Mutations in an antibody Fv modelled against a DUF1488 domain-containing protein from Sphingomonas montanisoli

Target sequence: MPYRTAIIGNLDLVEIDREGPIPAFVGKIDNRTLIVRFDVAALAKVAGKVGSGESVARALQARAPAIQAAAQTLLKGGFWTETEDGIEILVTALDL

Starting Fv: VH: EVQLVQSGAEVKKPGASVKVSCKASGYSFTQGLVYWVRQAPGQGLEWIGEILLRLGDTNFNEKFKSRATLTVDTSTSTAYLELSSLRSEDTAVYYCARQTHEFYWGQGTLVTVSS VL: DIQMTQSPSSLSASVGDRVTITCKASQNIDRVLAWFQQKPGKAPKGLIRSASILASGVPSRFSGSGSGTDFTLTISSLQPEDFATYYCQQLDSTPLTFGQGTKVEIK

Backbone model:
Amino acid sequence: MPYRTAIIGNLDLVEIDREGPIPAFVGKIDNRTLIVRFDVAALAKVAGKVGSGESVARALQARAPAIQAAAQTLLKGGFWTETEDGIEILVTALDL
Amino acid sequence: EVQLVQSGAEVKKPGASVKVSCKASGYSFTQGLVYWVRQAPGQGLEWIGEILLRLGDTNFNEKFKSRATLTVDTSTSTAYLELSSLRSEDTAVYYCARQTHEFYWGQGTLVTVSS
Amino acid sequence: DIQMTQSPSSLSASVGDRVTITCKASQNIDRVLAWFQQKPGKAPKGLIRSASILASGVPSRFSGSGSGTDFTLTISSLQPEDFATYYCQQLDSTPLTFGQGTKVEIK
Repeated sequence: MPYRTAIIGNLDLVEIDREGPIPAFVGKIDNRTLIVRFDVAALAKVAGKVGSGESVARALQARAPAIQAAAQTLLKGGFWTETEDGIEILVTALDL
Repeated sequence: EVQLVQSGAEVKKPGASVKVSCKASGYSFTQGLVYWVRQAPGQGLEWIGEILLRLGDTNFNEKFKSRATLTVDTSTSTAYLELSSLRSEDTAVYYCARQTHEFYWGQGTLVTVSS
Repeated sequence: DIQMTQSPSSLSASVGDRVTITCKASQNIDRVLAWFQQKPGKAPKGLIRSASILASGVPSRFSGSGSGTDFTLTISSLQPEDFATYYCQQLDSTPLTFGQGTKVEIK
């Protein structure tokens, strides 16, 4: 069943290595991993102009309830992709 | 850029079936959800159902559930809608649509059902 | 099923006018609502997602607002290319129902 009725539960802040540590939230929907990623504008909006990886991570953690709500809306609306590893939701600056 | 390219127009008689294809390009390493919508001439939009491309899970509008089949060919990134026991009121443009980060719609497939 | 009721069904306006279209859901759909524009012979074009967030490339004269059951699409200064039919769609629960449409005609 496509995930429209699924409730996003607890999200843990982690770092995803693509070209260096990039913060993301990870959780589960049913038996699949959920990855909540951010575009550059969203990170800038949450963390301000500058920050090390640690200061960006703290800013994201402080906004975790808003990020979870944004992700839930995107999930219901079908704005996500699916990979072998799980479900991926991109939260943009406009979603926050 | 993601594109959804649909098969060409169809003319069918009542009682027949039609199979419309929707081929996705620009996202061969990404899978997700495709849904189908139809629009009868001069009318509004009606959601038919959806399919998860990777796993084949479906949801249907109950109105179509007994006559509609949604399938997917993952090797070609193509989704299919088959509608059986066609009636004249099934005459419509059939659209596939997908949402990943933006809205993506196929160009539409006109299905005409007439004697 | 969630019924989506649009108002008005049609309207006529002049270039430069402010146009407001409303959409009412038969139950709470939070902000899980999209707006589409459709021109004759064309597929719908997504304008707004999550009630208020413009899709990429959509002009800033379009805006959306609302949450729960009452939603509004606003065109702040109508342009000739905005002549179209507009639909809302709830994406909260299946079936993903559309409003009946609002045809915008230019005087």

The site joins the target's N-terminal residues, Met1 to Thr5, with a helix end (Thr73 to Gly77) and the loop that follows it (Gly78 to Glu84). Target Arg32, Thr92, Leu94 and Asp95 also belong to it. Residues are numbered sequentially along each chain, not by an antibody convention. Nothing here is measured: every structure and every effect on binding is a prediction. Each trial is compared with the current lead, initially the starting Fv.

Trial 1. Heavy-chain Leu33→Phe/Phe103→Arg replaces a CDR-H1 leucine lying against target Pro2 and Trp80 and a CDR-H3 ring resting on target Phe79. The pair is predicted to weaken binding and is dropped. Phe33 meets target Gly78 and Trp80, Arg103 finds no lasting partner, and heavy-chain Thr100 loses its backbone hydrogen bond to target Trp80. A charged side chain may suit the nonpolar Phe79 poorly, though the larger ring at 33 could also contribute.

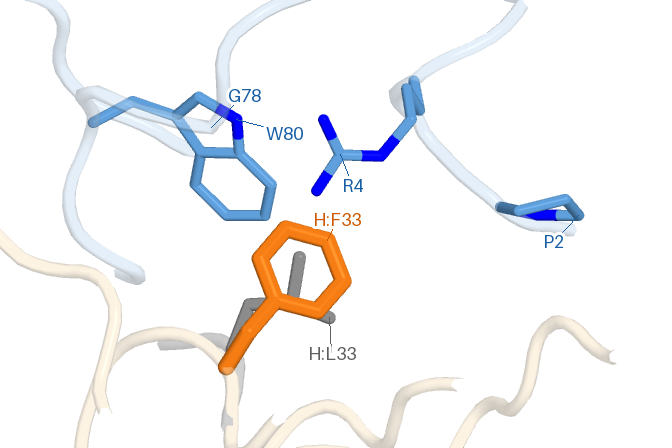
Heavy-chain Leu33→Phe near target Pro2, Arg4, Gly78 and Trp80, with the old side chain gray, the new one orange and target residues blue. Each close-up shows one of several predicted models, with close polar atoms joined by dashes; a bond that most other predictions lack is treated as absent in the text.

Trial 2. Heavy-chain Asp57→Ile/Arg98→Tyr is combined with light-chain Ser50→Gly. Asp57 hydrogen-bonds to the backbone of target Met1, Arg98 has no stable target contact, and Ser50 only grazes target Thr73. This variant comes out far behind in the prediction and is discarded. It cannot be placed reliably on the target, so no contacts explain the loss. An arginine at the base of CDR-H3 often supports that loop's shape, which is one possible cause.

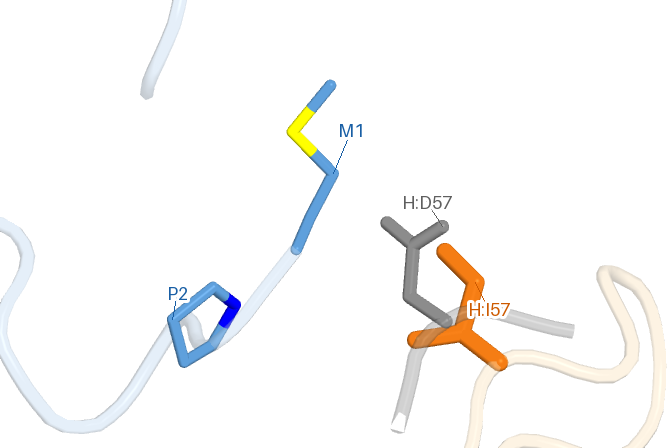
Heavy-chain Asp57→Ile, shown with target Met1 and Pro2.

Trial 3. Light-chain Arg49→Ile alters a framework residue that lies against target Phe79 and forms a salt bridge with target Asp95. Binding is predicted to weaken, so Arg49 stays. Isoleucine still reaches Phe79 but cannot pair with Asp95, and heavy-chain Thr100 also loses its hold on target Trp80 and Thr81. Arginine probably fits because its aliphatic stem covers the ring while its charged tip meets the carboxylate.

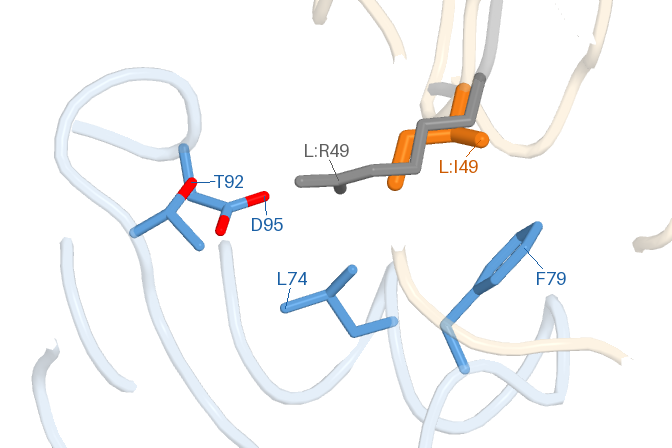
Light-chain Arg49→Ile among target Leu74, Phe79, Thr92 and Asp95.

Trial 4. Heavy-chain Gln99→Asn shortens a CDR-H3 side chain that hydrogen-bonds to the backbone of target Gly77 and touches target Phe79. The mutation is predicted to strengthen binding, and the variant becomes the current lead. Asn99 keeps both interactions and adds contact with target Gly78. Glycines leave the backbone accessible, and the shorter amide plausibly sits more snugly against it.

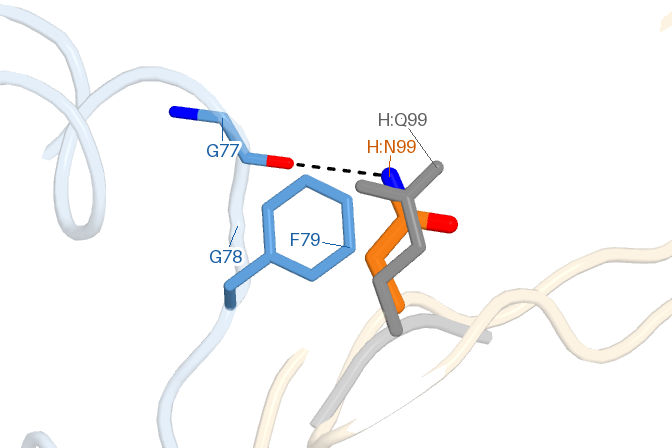
Heavy-chain Gln99→Asn beside target Gly77, Gly78 and Phe79.

Trial 5. Heavy-chain Thr100→Gly/Phe103→Met accompanies light-chain Thr94→Asp. Thr100 makes a backbone hydrogen bond to target Trp80 and touches Thr81, Phe103 rests on target Phe79, and Thr94 skims target Arg4. The combination comes out ahead in the prediction, and all three mutations are carried forward. Asp94 forms a salt bridge with Arg4, Met103 maintains nonpolar contact with Phe79, and Gly100 gives up the Trp80 bond. Heavy-chain Gly32, Leu53 and Arg54 gain backbone hydrogen bonds to target Glu82. The new charge pair and the closer engagement of Glu82 are both plausible causes, but no single mutation can be credited.

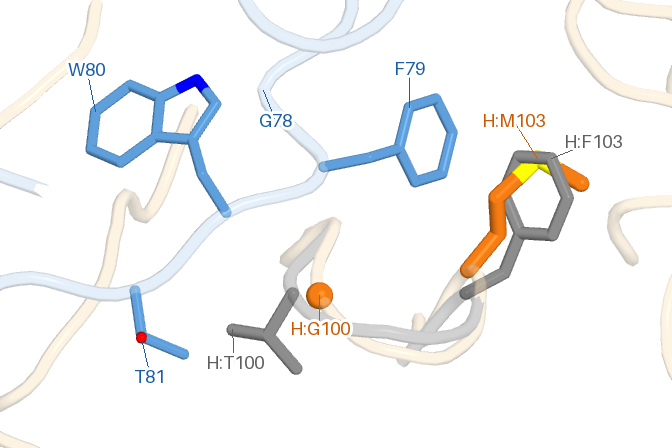
Heavy-chain Thr100→Gly/Phe103→Met along target Gly78, Phe79, Trp80 and Thr81.

Trial 6. Heavy-chain Asp57→Thr removes a CDR-H2 carboxylate that, in the current lead, forms a salt bridge with target Arg32. Predicted binding is essentially unchanged, and the mutation is not kept. Thr57 makes no persistent target contact. The bridge therefore seems to add little, as is common for charge pairs that water can readily replace.

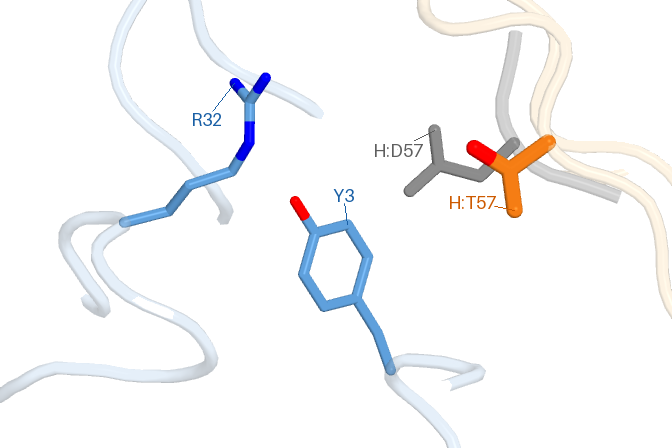
Heavy-chain Asp57→Thr near target Tyr3 and Arg32.

Trial 7. Heavy-chain Arg54→Ser truncates a residue that lies along target Glu82 and Glu84, hydrogen-bonds to Glu82 through its backbone, and bonds to the backbone of target Thr83. The variant comes out level in the prediction, and Arg54 remains. Ser54 hydrogen-bonds to Glu82, while heavy-chain Gln31 and Leu53 lose their bonds to that residue. Despite its acidic neighbours, position 54 apparently needs neither length nor positive charge.

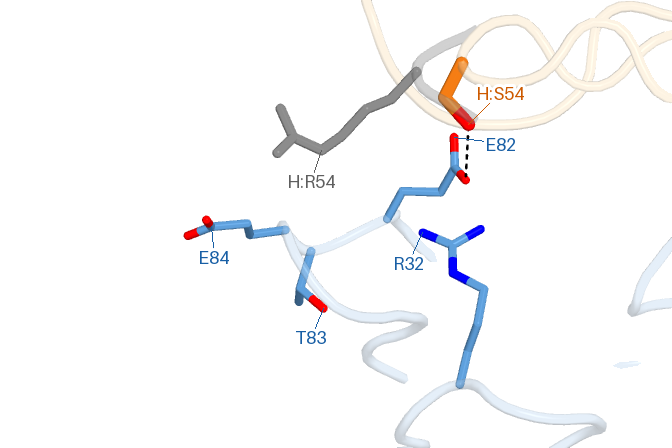
Heavy-chain Arg54→Ser with target Arg32, Glu82, Thr83 and Glu84.

Trial 8. Heavy-chain Asp57→Ile/Asn59→Thr changes the partner of target Arg32 and an asparagine that touches target Pro2. The pair comes out behind in the prediction and is set aside. Ile57 now contacts Pro2 and Thr59 hydrogen-bonds to the backbone of target Met1, but heavy-chain Gln31 and Gly32 lose their bonds to target Glu82. Since Thr57 is tolerated, the missing salt bridge is an unlikely explanation. The new N-terminal contacts may instead shift the heavy chain unfavorably.

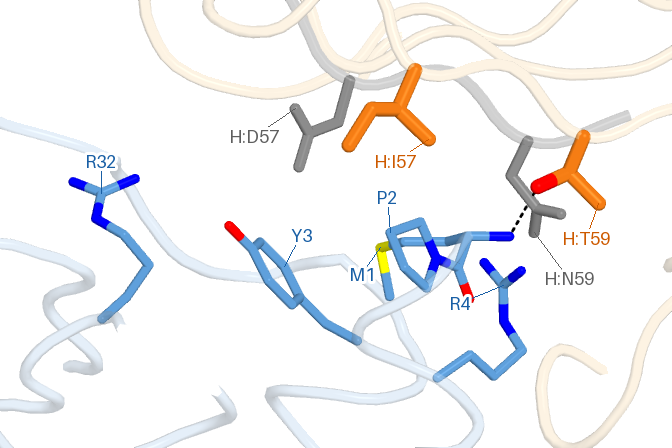
Heavy-chain Asp57→Ile/Asn59→Thr with target Met1, Pro2, Tyr3, Arg4 and Arg32.

Trial 9. Heavy-chain Gly32→Ile/Leu52→Met is joined by light-chain Leu96→Arg. Gly32 bonds through its backbone to target Glu82, Leu52 sits against target Tyr3 and Trp80, and Leu96 touches target Arg4. No appreciable change in binding is predicted, and the current lead stands. Ile32 only brushes Glu82, while Met52 preserves the aromatic contacts and also reaches Glu82. Arg96 hydrogen-bonds to the backbone of target Lys76 and Gly77 but brings positive charge close to Arg4, which loses its bond to light-chain Leu91. Gains and losses may cancel.

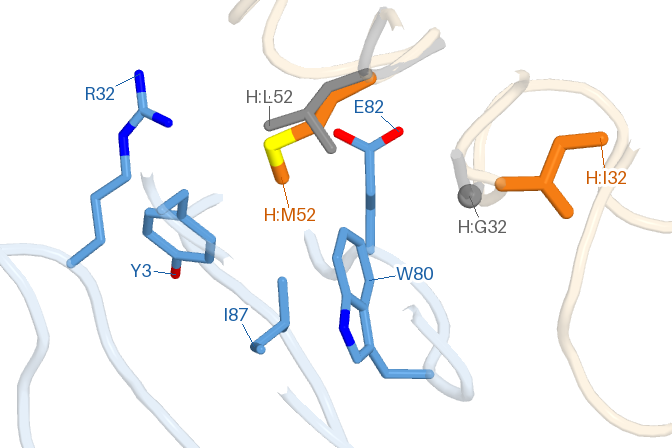
Heavy-chain Gly32→Ile/Leu52→Met among target Tyr3, Arg32, Trp80, Glu82 and Ile87.

Trial 10. Heavy-chain Arg54→Gly/Gly100→Thr removes the side chain spanning target Glu82 to Glu84 and restores threonine where glycine skims target Gly78 and Phe79. The prediction shows little difference, and neither mutation is adopted. Gly54 retains the backbone bond to Glu82, again suggesting that the arginine side chain is dispensable. Thr100 makes only glancing contacts and does not recover its bond to target Trp80, so glycine at 100 may not be essential to the gain in trial 5.

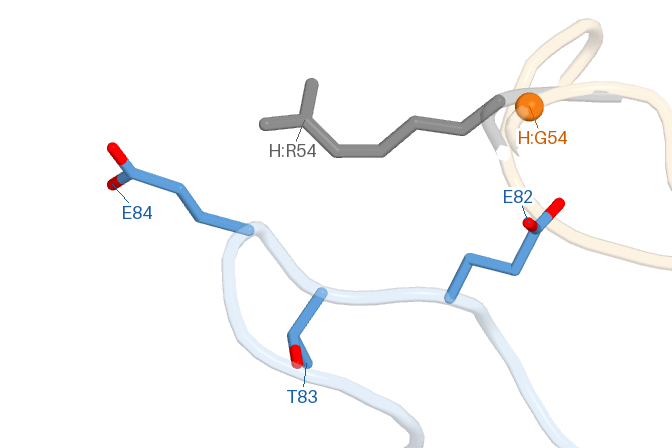
Heavy-chain Arg54→Gly beside target Glu82, Thr83 and Glu84.

Trial 11. Heavy-chain Leu52→Asp is combined with light-chain Ile53→Leu/Asp92→Tyr. Leu52 contacts target Tyr3 and Trp80, Ile53 contacts target Leu94 and Asp95, and Asp92 forms a salt bridge with target Lys76. Together the mutations are predicted to weaken binding, and they are dropped. The Fv docks differently, with Asp52 just reaching target Met1, Leu53 against target Asp95 and Leu96, and Tyr92 against target Ile7. Placing a charge at an aromatic patch and removing the Lys76 bridge could each disfavor the earlier arrangement.

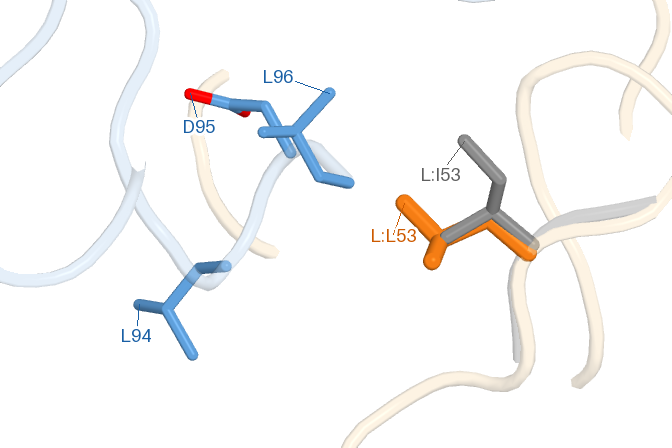
Light-chain Ile53→Leu near target Leu94, Asp95 and Leu96, with the old binder superimposed on the new pose.

Trial 12. Heavy-chain Gly32→Lys and light-chain Asp94→Glu replace a backbone partner of target Glu82 and a salt-bridge partner of target Arg4. This pair is predicted to weaken binding greatly and is not retained. Both interactions disappear: Lys32 merely grazes target Trp80 to Glu82, and Glu94 only skirts Arg4 and Thr5. Ile32 also loses the Glu82 bond in trial 9 without a net penalty, so suspicion falls on the lysine's length and charge or on the longer acid at 94. The two cannot be separated.

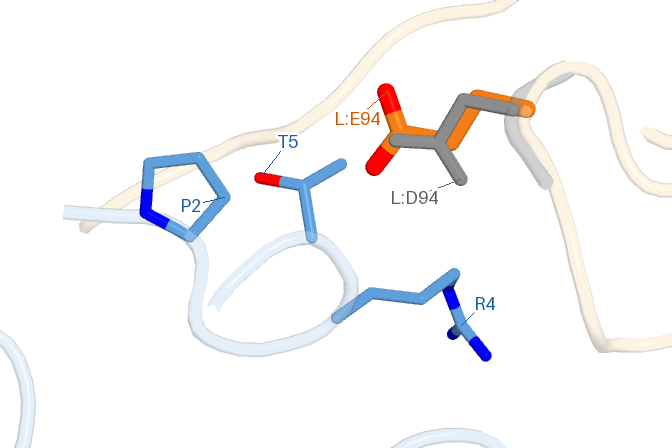
Light-chain Asp94→Glu near target Pro2, Arg4 and Thr5.

Trial 13. Light-chain Asp92→Thr takes away the CDR-L3 carboxylate paired with target Lys76. The variant falls far behind in the prediction, and Asp92 stays. Thr92 makes only faint contact with target Arg4, and heavy-chain Gly32 and Leu53 lose their bonds to target Glu82. Because this mutation is made alone, it is good evidence that Asp92 matters, probably by anchoring the Fv at Lys76. The altered docking with Tyr92 in trial 11 is consistent with that role.

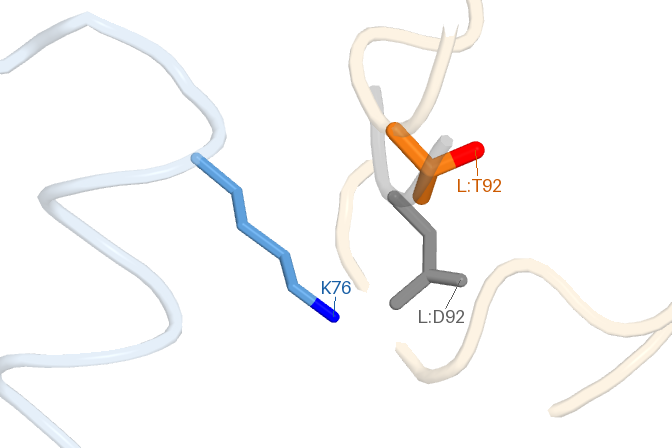
Light-chain Asp92→Thr facing target Lys76.

Trial 14. Heavy-chain Arg54→Gly/Asn99→Val changes the arginine along target Glu82 to Glu84 and the amide bonded to the backbone of target Gly77. Predicted binding weakens, and the current lead is kept. Gly54 holds its backbone bond to Glu82. Val99 still touches target Gly78 and Phe79 but has no side-chain group for Gly77, which bonds instead to heavy-chain Tyr35. As Gly54 is tolerated in trial 10, loss of the amide is the likelier cause.

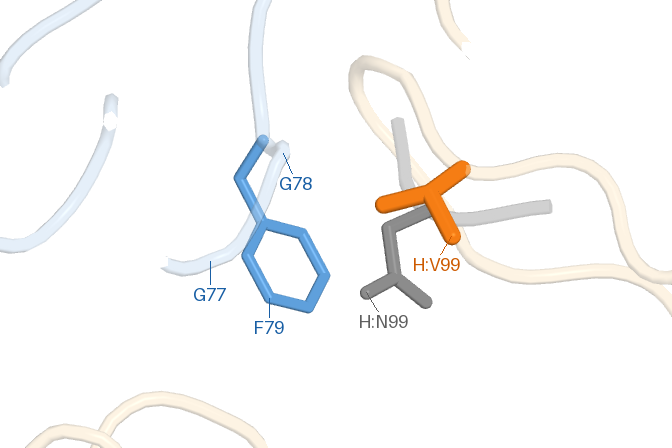
Heavy-chain Asn99→Val beside target Gly77, Gly78 and Phe79.

Trial 15. Heavy-chain Leu53→Asp is paired with light-chain Ile29→Val. Leu53 hydrogen-bonds through its backbone to target Glu82, whereas Ile29 in CDR-L1 has no sustained target contact. The variant comes out ahead in the prediction and becomes the current lead. Asp53 keeps the backbone bond but puts a negative charge near Glu82, Val29 remains clear of the target, and heavy-chain Thr30 gains contact with target Thr81. These contacts do not readily explain the improvement, which may reflect loop shape.

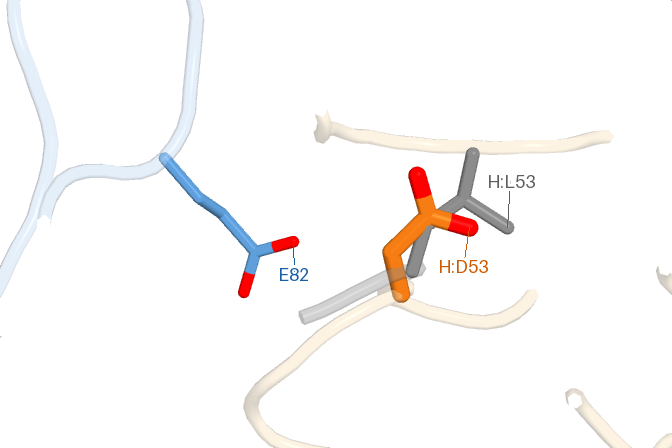
Heavy-chain Leu53→Asp next to target Glu82.

The best design is that of trial 15, carrying heavy-chain Leu53→Asp/Gln99→Asn/Thr100→Gly/Phe103→Met and light-chain Ile29→Val/Thr94→Asp. It comes out far ahead of the starting Fv in the prediction, with a confidently modelled interface.

Final Fv: VH: EVQLVQSGAEVKKPGASVKVSCKASGYSFTQGLVYWVRQAPGQGLEWIGEILDRLGDTNFNEKFKSRATLTVDTSTSTAYLELSSLRSEDTAVYYCARNGHEMYWGQGTLVTVSS VL: DIQMTQSPSSLSASVGDRVTITCKASQNVDRVLAWFQQKPGKAPKGLIRSASILASGVPSRFSGSGSGTDFTLTISSLQPEDFATYYCQQLDSDPLTFGQGTKVEIK

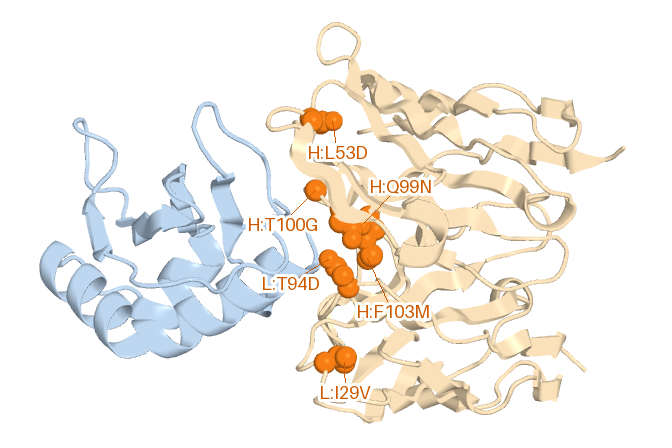
The final complex, with the target pale blue, the Fv pale orange and side chains that differ from the start shown as orange spheres.

For this target, the predictions favor specific charge pairs around a nonpolar patch. The best supported are light-chain Asp92 with target Lys76 and light-chain Arg49 with target Asp95 and Phe79. Target Arg4 is met by heavy-chain Glu50 and light-chain Asp94, although neither is tested alone. Heavy-chain 99 is best served by a short amide against the target Gly77 backbone. Nonpolar side chains appear to suit heavy-chain 103, at target Phe79, and heavy-chain 52, at target Tyr3 and Trp80. Target Glu82 is held largely by the backbone of CDR-H1 and CDR-H2, while heavy-chain 54 and 57 tolerate small neutral residues.

The predictions argue most clearly against removing the charge at light-chain 92 or 49. On evidence from combined mutations only, they also discourage charged residues at heavy-chain 52 or 103, valine at heavy-chain 99, isoleucine at heavy-chain 57, and lysine at heavy-chain 32 together with glutamate at light-chain 94.